User: The target is a bacterial glutaredoxin.

Target sequence: MPKAEVKIYTTDYCPYCKKAKSLLASKGLKYEEIDITNDPDTRSKLVQMTGRNTVPQIFINSKHIGGYTDLERDNMSGHLDLLLNEQESES

Starting antibody Fv, with each chain numbered sequentially: VH: QVQLVETGGGLVQPGGSLRLSCEASEITFSDHDMTWVRQAPGKGLEWVSLIYDDGDIYLSDSLKGRFTVSRDNSKNTMNLEMNSLRAGDTAVYYCARIAVMSPFAGDVWGQGTTVTVSS VL: AIQLTQSPSSLSASVGDRVTITCQATHDTMLAMNWYQQKPGKAPKLLIYDTDRLETGVPSRFSGSGFGTTFTFTISSLQPEDIATYFCHQDYKNRMIFGPGTKVEIK

Advisor: Every structure here is a computed model, and every binding outcome is a prediction, not a measurement.

User: Light D28 forms a salt bridge with target R43, and light M30 nestles among target I36, R43, N53, T54 and V55. Is light D28->E/M30->Q likely to harm binding?

Advisor: Yes, likely harmful, so the start remains the working design. Light E28 trades the salt bridge for a hydrogen bond to target N53. Light Q30 keeps a backbone hydrogen bond with target V55 and bonds to target Y13, but leaves target I36. The new bonds probably cannot repay the lost charge pair and hydrophobic contact.

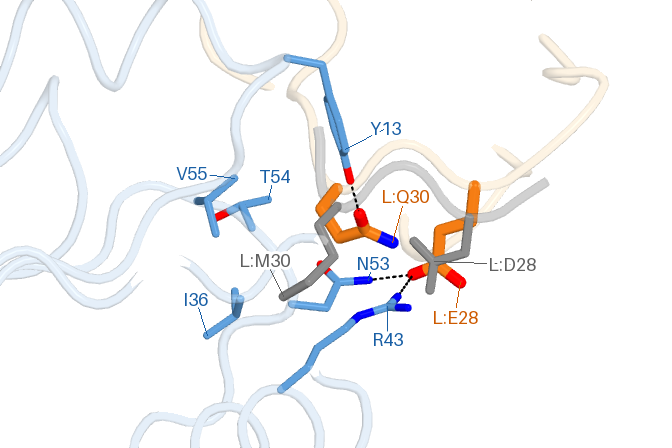
Light D28->E/M30->Q is shown with old side chains in gray, new ones in orange, and target Y13, I36, R43, N53, T54 and V55 in blue. These views use one predicted model apiece and draw its polar contacts as dashes; the discussion ignores those that don't recur across predictions.

User: Heavy D33 pairs with target K19, and light Y92 rests against target Y13. Is heavy D33->Q/light Y92->W predicted to bind worse?

Advisor: Yes, worse. Both residues keep their partners, but neutral glutamine cannot form the salt bridge, a plausible cost. Heavy V100 also loses a backbone hydrogen bond to target Y68.

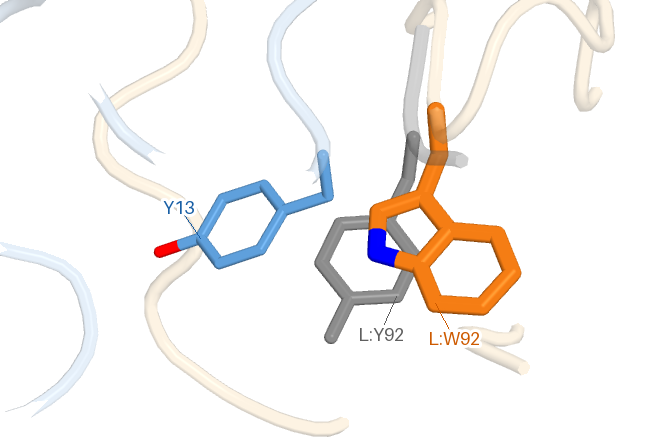
Light Y92->W is shown beside target Y13.

User: Heavy F104 lies against target P15, which light N94 only grazes. Sort heavy F104->Y/light N94->L by prediction: stronger binder, weaker binder, or no change.

Advisor: Essentially no change, and neither replacement is kept. Light L94 meets target P15 and K18, while heavy Y104 moves to target M76 and hydrogen-bonds to the backbone of target R73. Heavy V100 and M101 lose backbone hydrogen bonds, perhaps cancelling those gains.

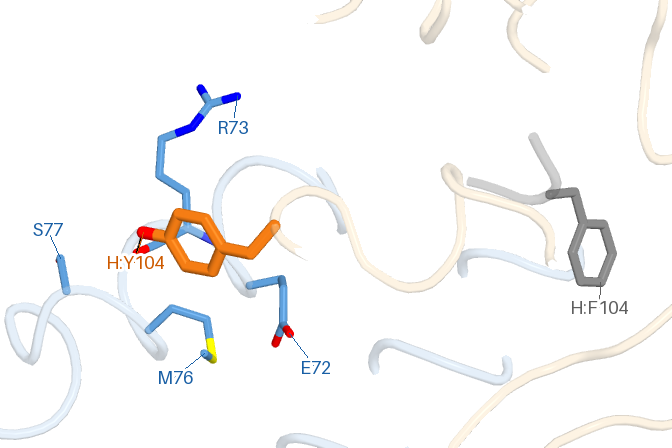
Heavy F104->Y is shown near target E72, R73, M76 and S77, with the old binder overlaid on the new pose.

User: Light T29 has a backbone hydrogen bond to target Y13, and light M96 has no stable target contact. Is light T29->L/M96->E likely to be harmful?

Advisor: No, likely beneficial, and both enter the working design. Light L29 lies against target Y13, although light L31 loses touch with target Y13 and C14. Leucine may suit the aromatic ring, but light E96, still without a target partner, could contribute indirectly.

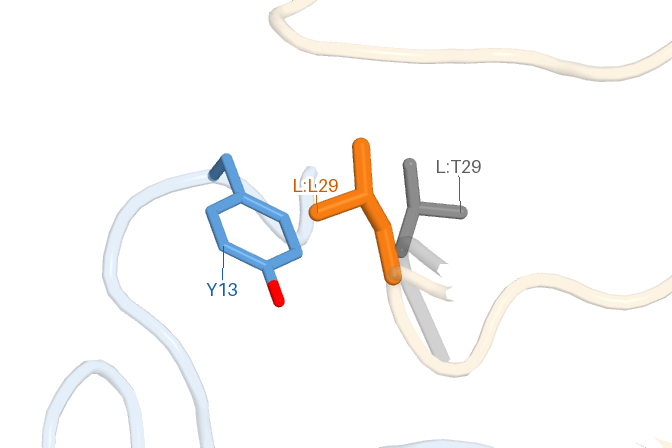
Light T29->L is shown beside target Y13.

User: Heavy F104 now touches target P15 and Y16, and light N94 skims that proline. Is heavy F104->W/light N94->T expected to bind worse?

Advisor: Yes, worse. Tryptophan keeps the same partners, and threonine has no lasting contact. These small differences do not explain the loss.

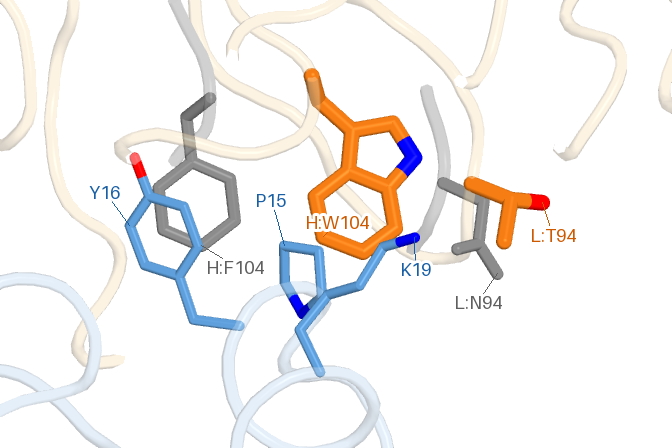
Heavy F104->W/light N94->T is shown with target P15, Y16 and K19.

User: Heavy D53 pairs with target K19, heavy P103 touches target Y16 and Y68, and light L29 and Y92 contact target Y13. Is heavy D53->W/heavy P103->W/light L29->D/light Y92->F predicted to be stronger, weaker or unchanged?

Advisor: Much weaker, with no reliable binding pose. Removing a salt bridge, enlarging a loop proline and placing charge beside an aromatic ring could each hurt, but their effects cannot be separated.

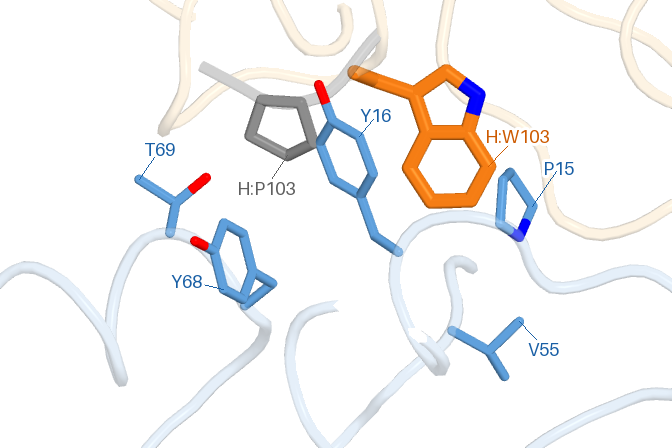
Heavy P103->W is shown among target P15, Y16, V55, Y68 and T69.

User: Heavy Y52 grazes target P15, heavy D107 has no regular target partner, and light Y92 and K93 contact target Y13. Is heavy Y52->E/heavy D107->N/light Y92->F/light K93->F likely to harm binding?

Advisor: No, likely beneficial, and all four carry forward. Heavy E52 gains a salt bridge with target K18, while heavy N107 stays unengaged. Both phenylalanines meet target Y13, and light F93 preserves a backbone hydrogen bond to it. Heavy M101 shifts from target E72, R73 and M76 to target Y16. The added charge pair and aromatic packing are plausible causes, though neither is isolated.

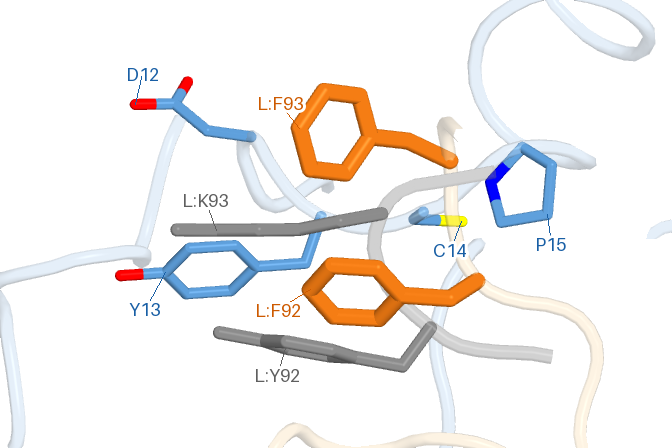
Light Y92->F/K93->F is shown with target D12, Y13, C14 and P15.

User: Neither heavy T28 nor light E55 consistently touches the target. Is heavy T28->P/light E55->Q predicted to bind worse?

Advisor: No, better, and the working design takes both. Neither new residue engages the target, and heavy F104 loses a contact with target R73, so the contacts leave this gain unexplained.

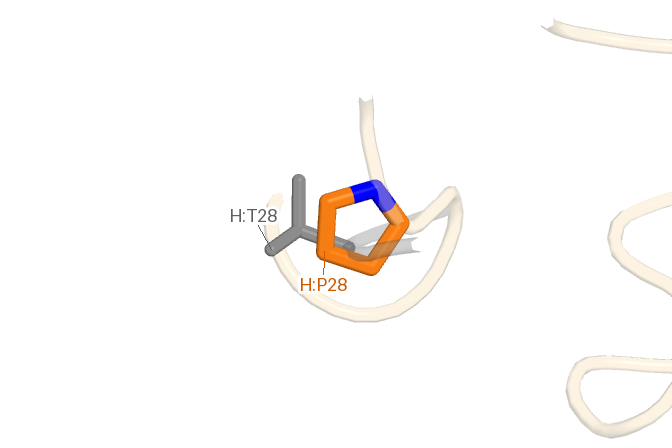
Heavy T28->P is shown with no target residue close enough to draw.

User: Heavy H32 lacks a stable target contact, and heavy F104 now rests on target M76. Where do the predictions put heavy H32->Y/F104->D: stronger, weaker or unchanged?

Advisor: Far weaker, and the modelled placement is uncertain. Aspartate is probably a poor substitute for a ring beside methionine, although the new tyrosine may share the blame.

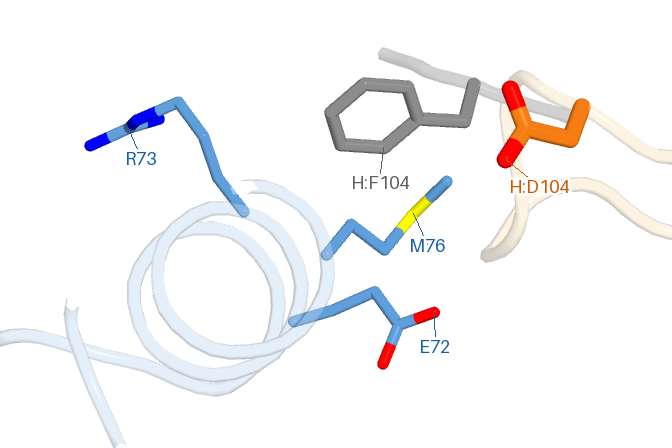
Heavy F104->D is shown near target E72, R73 and M76.

User: Heavy A99 brushes target Y16, and heavy A105 has no lasting target contact. Is heavy A99->R/A105->D likely to be harmful?

Advisor: Yes, likely very harmful, with no dependable pose to inspect. Two larger, charged side chains may disturb heavy CDR3.

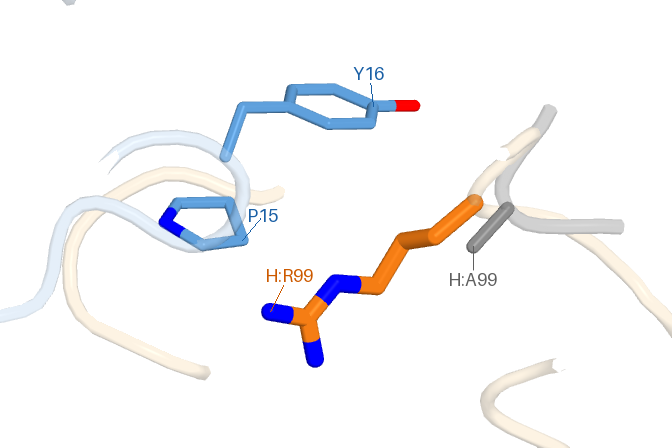
Heavy A99->R is shown with target P15 and Y16.

User: Heavy D31 has no steady target partner, and heavy A99 still brushes target Y16. Is heavy D31->T/A99->R expected to bind worse?

Advisor: Yes, far worse, again without a trustworthy pose. The shared arginine may be hard to accommodate in these two sequences, but neither mutant tests it alone.

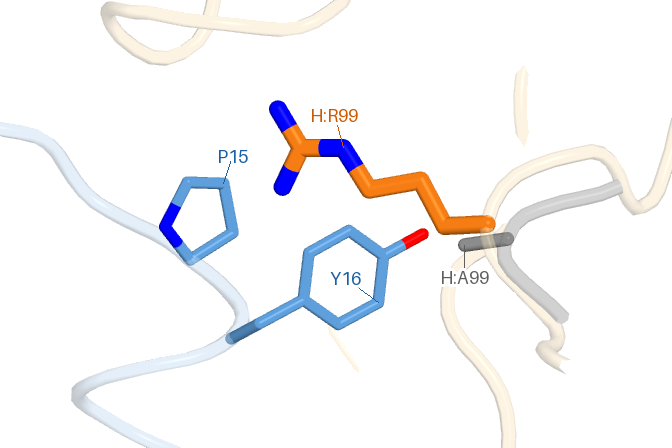
Heavy A99->R is shown beside target P15 and Y16.

User: Heavy D56 forms a salt bridge with target K18, while light M33 makes no stable target contact. Sort heavy D56->E/light M33->D: stronger, weaker or no change.

Advisor: Little predicted change, so the working design stays. Neither new residue holds the target. The lost bridge may be dispensable because heavy E52 and D54 can also pair with target K18.

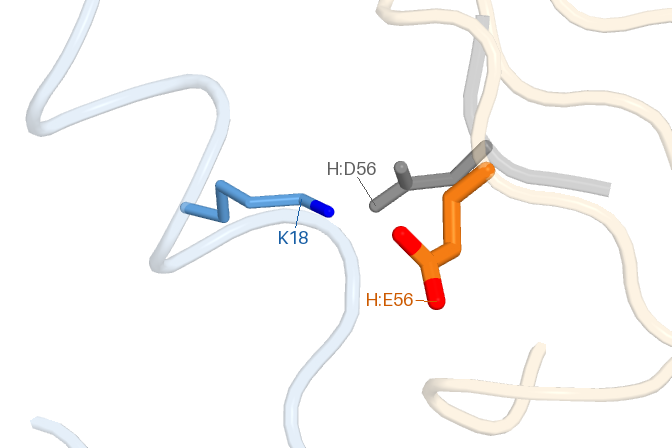
Heavy D56->E is shown with target K18.

User: Heavy A99 lightly touches target Y16, and light F93 holds target Y13 through both ring and backbone. Is heavy A99->N/light F93->K likely to harm binding?

Advisor: Yes, likely by a wide margin, and no clear binding arrangement emerges. The starting design has a defined interface with light K93, which casts suspicion on the asparagine, though losing the ring may also matter.

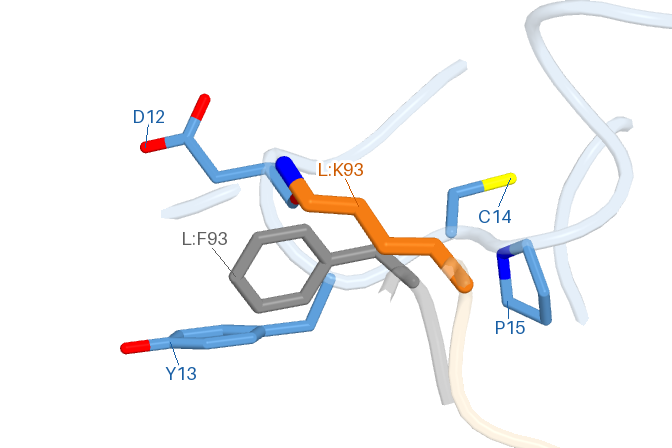
Light F93->K is shown with target D12, Y13, C14 and P15.

User: Heavy D33 pairs with target K19, and light L29 leans on target Y13. Is heavy D33->Y/light L29->Y predicted to bind worse?

Advisor: Yes, worse. The tyrosines touch the same partners, but the salt bridge disappears. Together with the heavy D33->Q mutant, this suggests that the charge matters, although both mutants carry a second replacement.

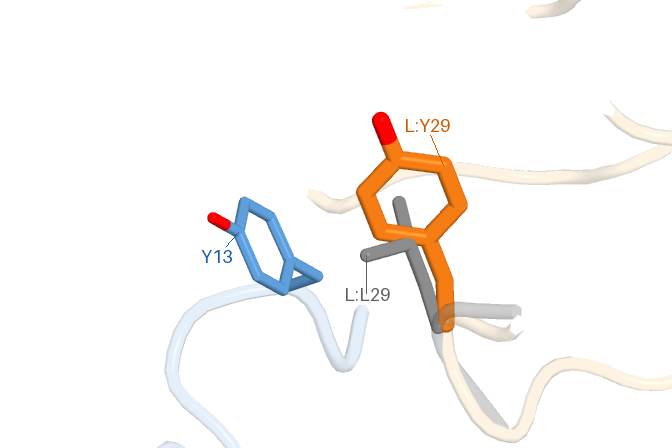
Light L29->Y is shown beside target Y13.

User: Heavy A99 just reaches target Y16, and light M33 has no regular target partner. Does heavy A99->R/light M33->D come out stronger, weaker or unchanged?

Advisor: A stronger binder by prediction, and both join the working design. Heavy R99 and light D91 now lie against target P15, light L31 regains target C14, and heavy F104 regains target R73. Light D33 itself has no stable target contact.

Since the arginine fares badly in two other mutants, and this aspartate brings no gain alongside heavy D56->E, the two may depend on each other. Light D33 might balance the arginine's charge within the antibody. If so, placement matters, because heavy A105->D offers no such rescue.

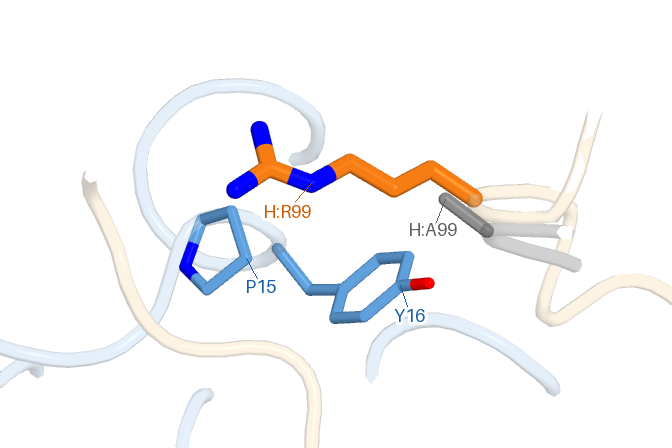
Heavy A99->R is shown near target P15 and Y16.

User: Light Y49, in the framework, grazes target T69, and light F92 sits against target Y13. Is light Y49->R/F92->K likely to be harmful?

Advisor: Yes, likely very harmful, and the pose is too uncertain to assign contacts. Losing an aromatic partner for target Y13 may hurt, as may adding positive charge toward a face that already bears several arginines and lysines.

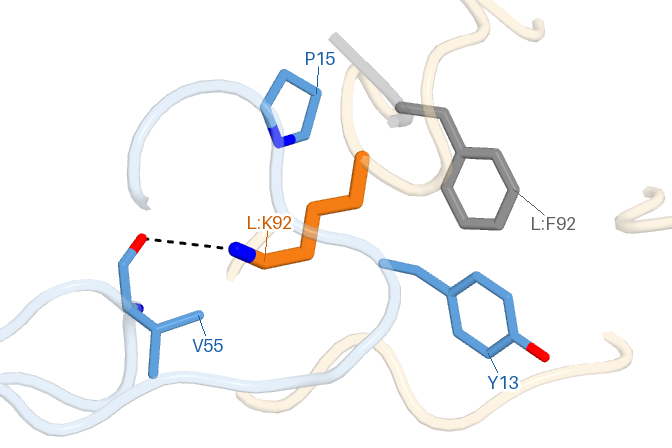
Light F92->K is shown with target Y13, P15 and V55.

User: Which design is best overall, and what does this target want from a binder?

Advisor: The working design is predicted to bind far better than the start. It carries heavy T28->P/Y52->E/A99->R/D107->N and light T29->L/M33->D/E55->Q/Y92->F/K93->F/M96->E.

Final sequence: VH: QVQLVETGGGLVQPGGSLRLSCEASEIPFSDHDMTWVRQAPGKGLEWVSLIEDDGDIYLSDSLKGRFTVSRDNSKNTMNLEMNSLRAGDTAVYYCARIRVMSPFAGNVWGQGTTVTVSS VL: AIQLTQSPSSLSASVGDRVTITCQATHDLMLADNWYQQKPGKAPKLLIYDTDRLQTGVPSRFSGSGFGTTFTFTISSLQPEDIATYFCHQDFFNREIFGPGTKVEIK

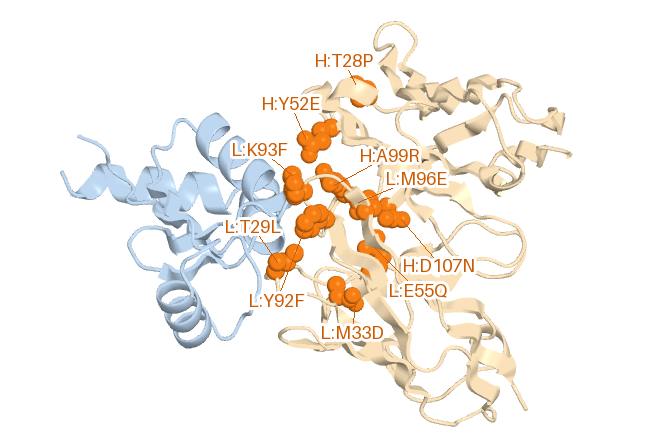
The final complex is shown with the target in pale blue, the binder in pale orange, and side chains that differ from the start as orange spheres.

The predictions favor acidic side chains facing the target's helical lysines: heavy D33 and D53 for target K19, and heavy E52, D54 and the apparently less essential D56 for target K18. Around target Y13, in a loop, they favor hydrophobic light L29 and aromatic light F92 and F93. Nearby, light D28 pairs with target R43, while light M30 combines nonpolar packing with a backbone hydrogen bond to target V55.

Along the target helix bearing R73 and M76, heavy P103 and F104 supply packing, and light R53 pairs with target D70. Heavy R99 beside target P15 is favored only in the mutant that also has light D33.

The predictions argue against removing the acid at heavy 33, altering light D28 and M30 together, or putting charge or tryptophan at heavy 104 or light 92. Because every mutant combines replacements, these preferences are inferences that may depend on the surrounding sequence.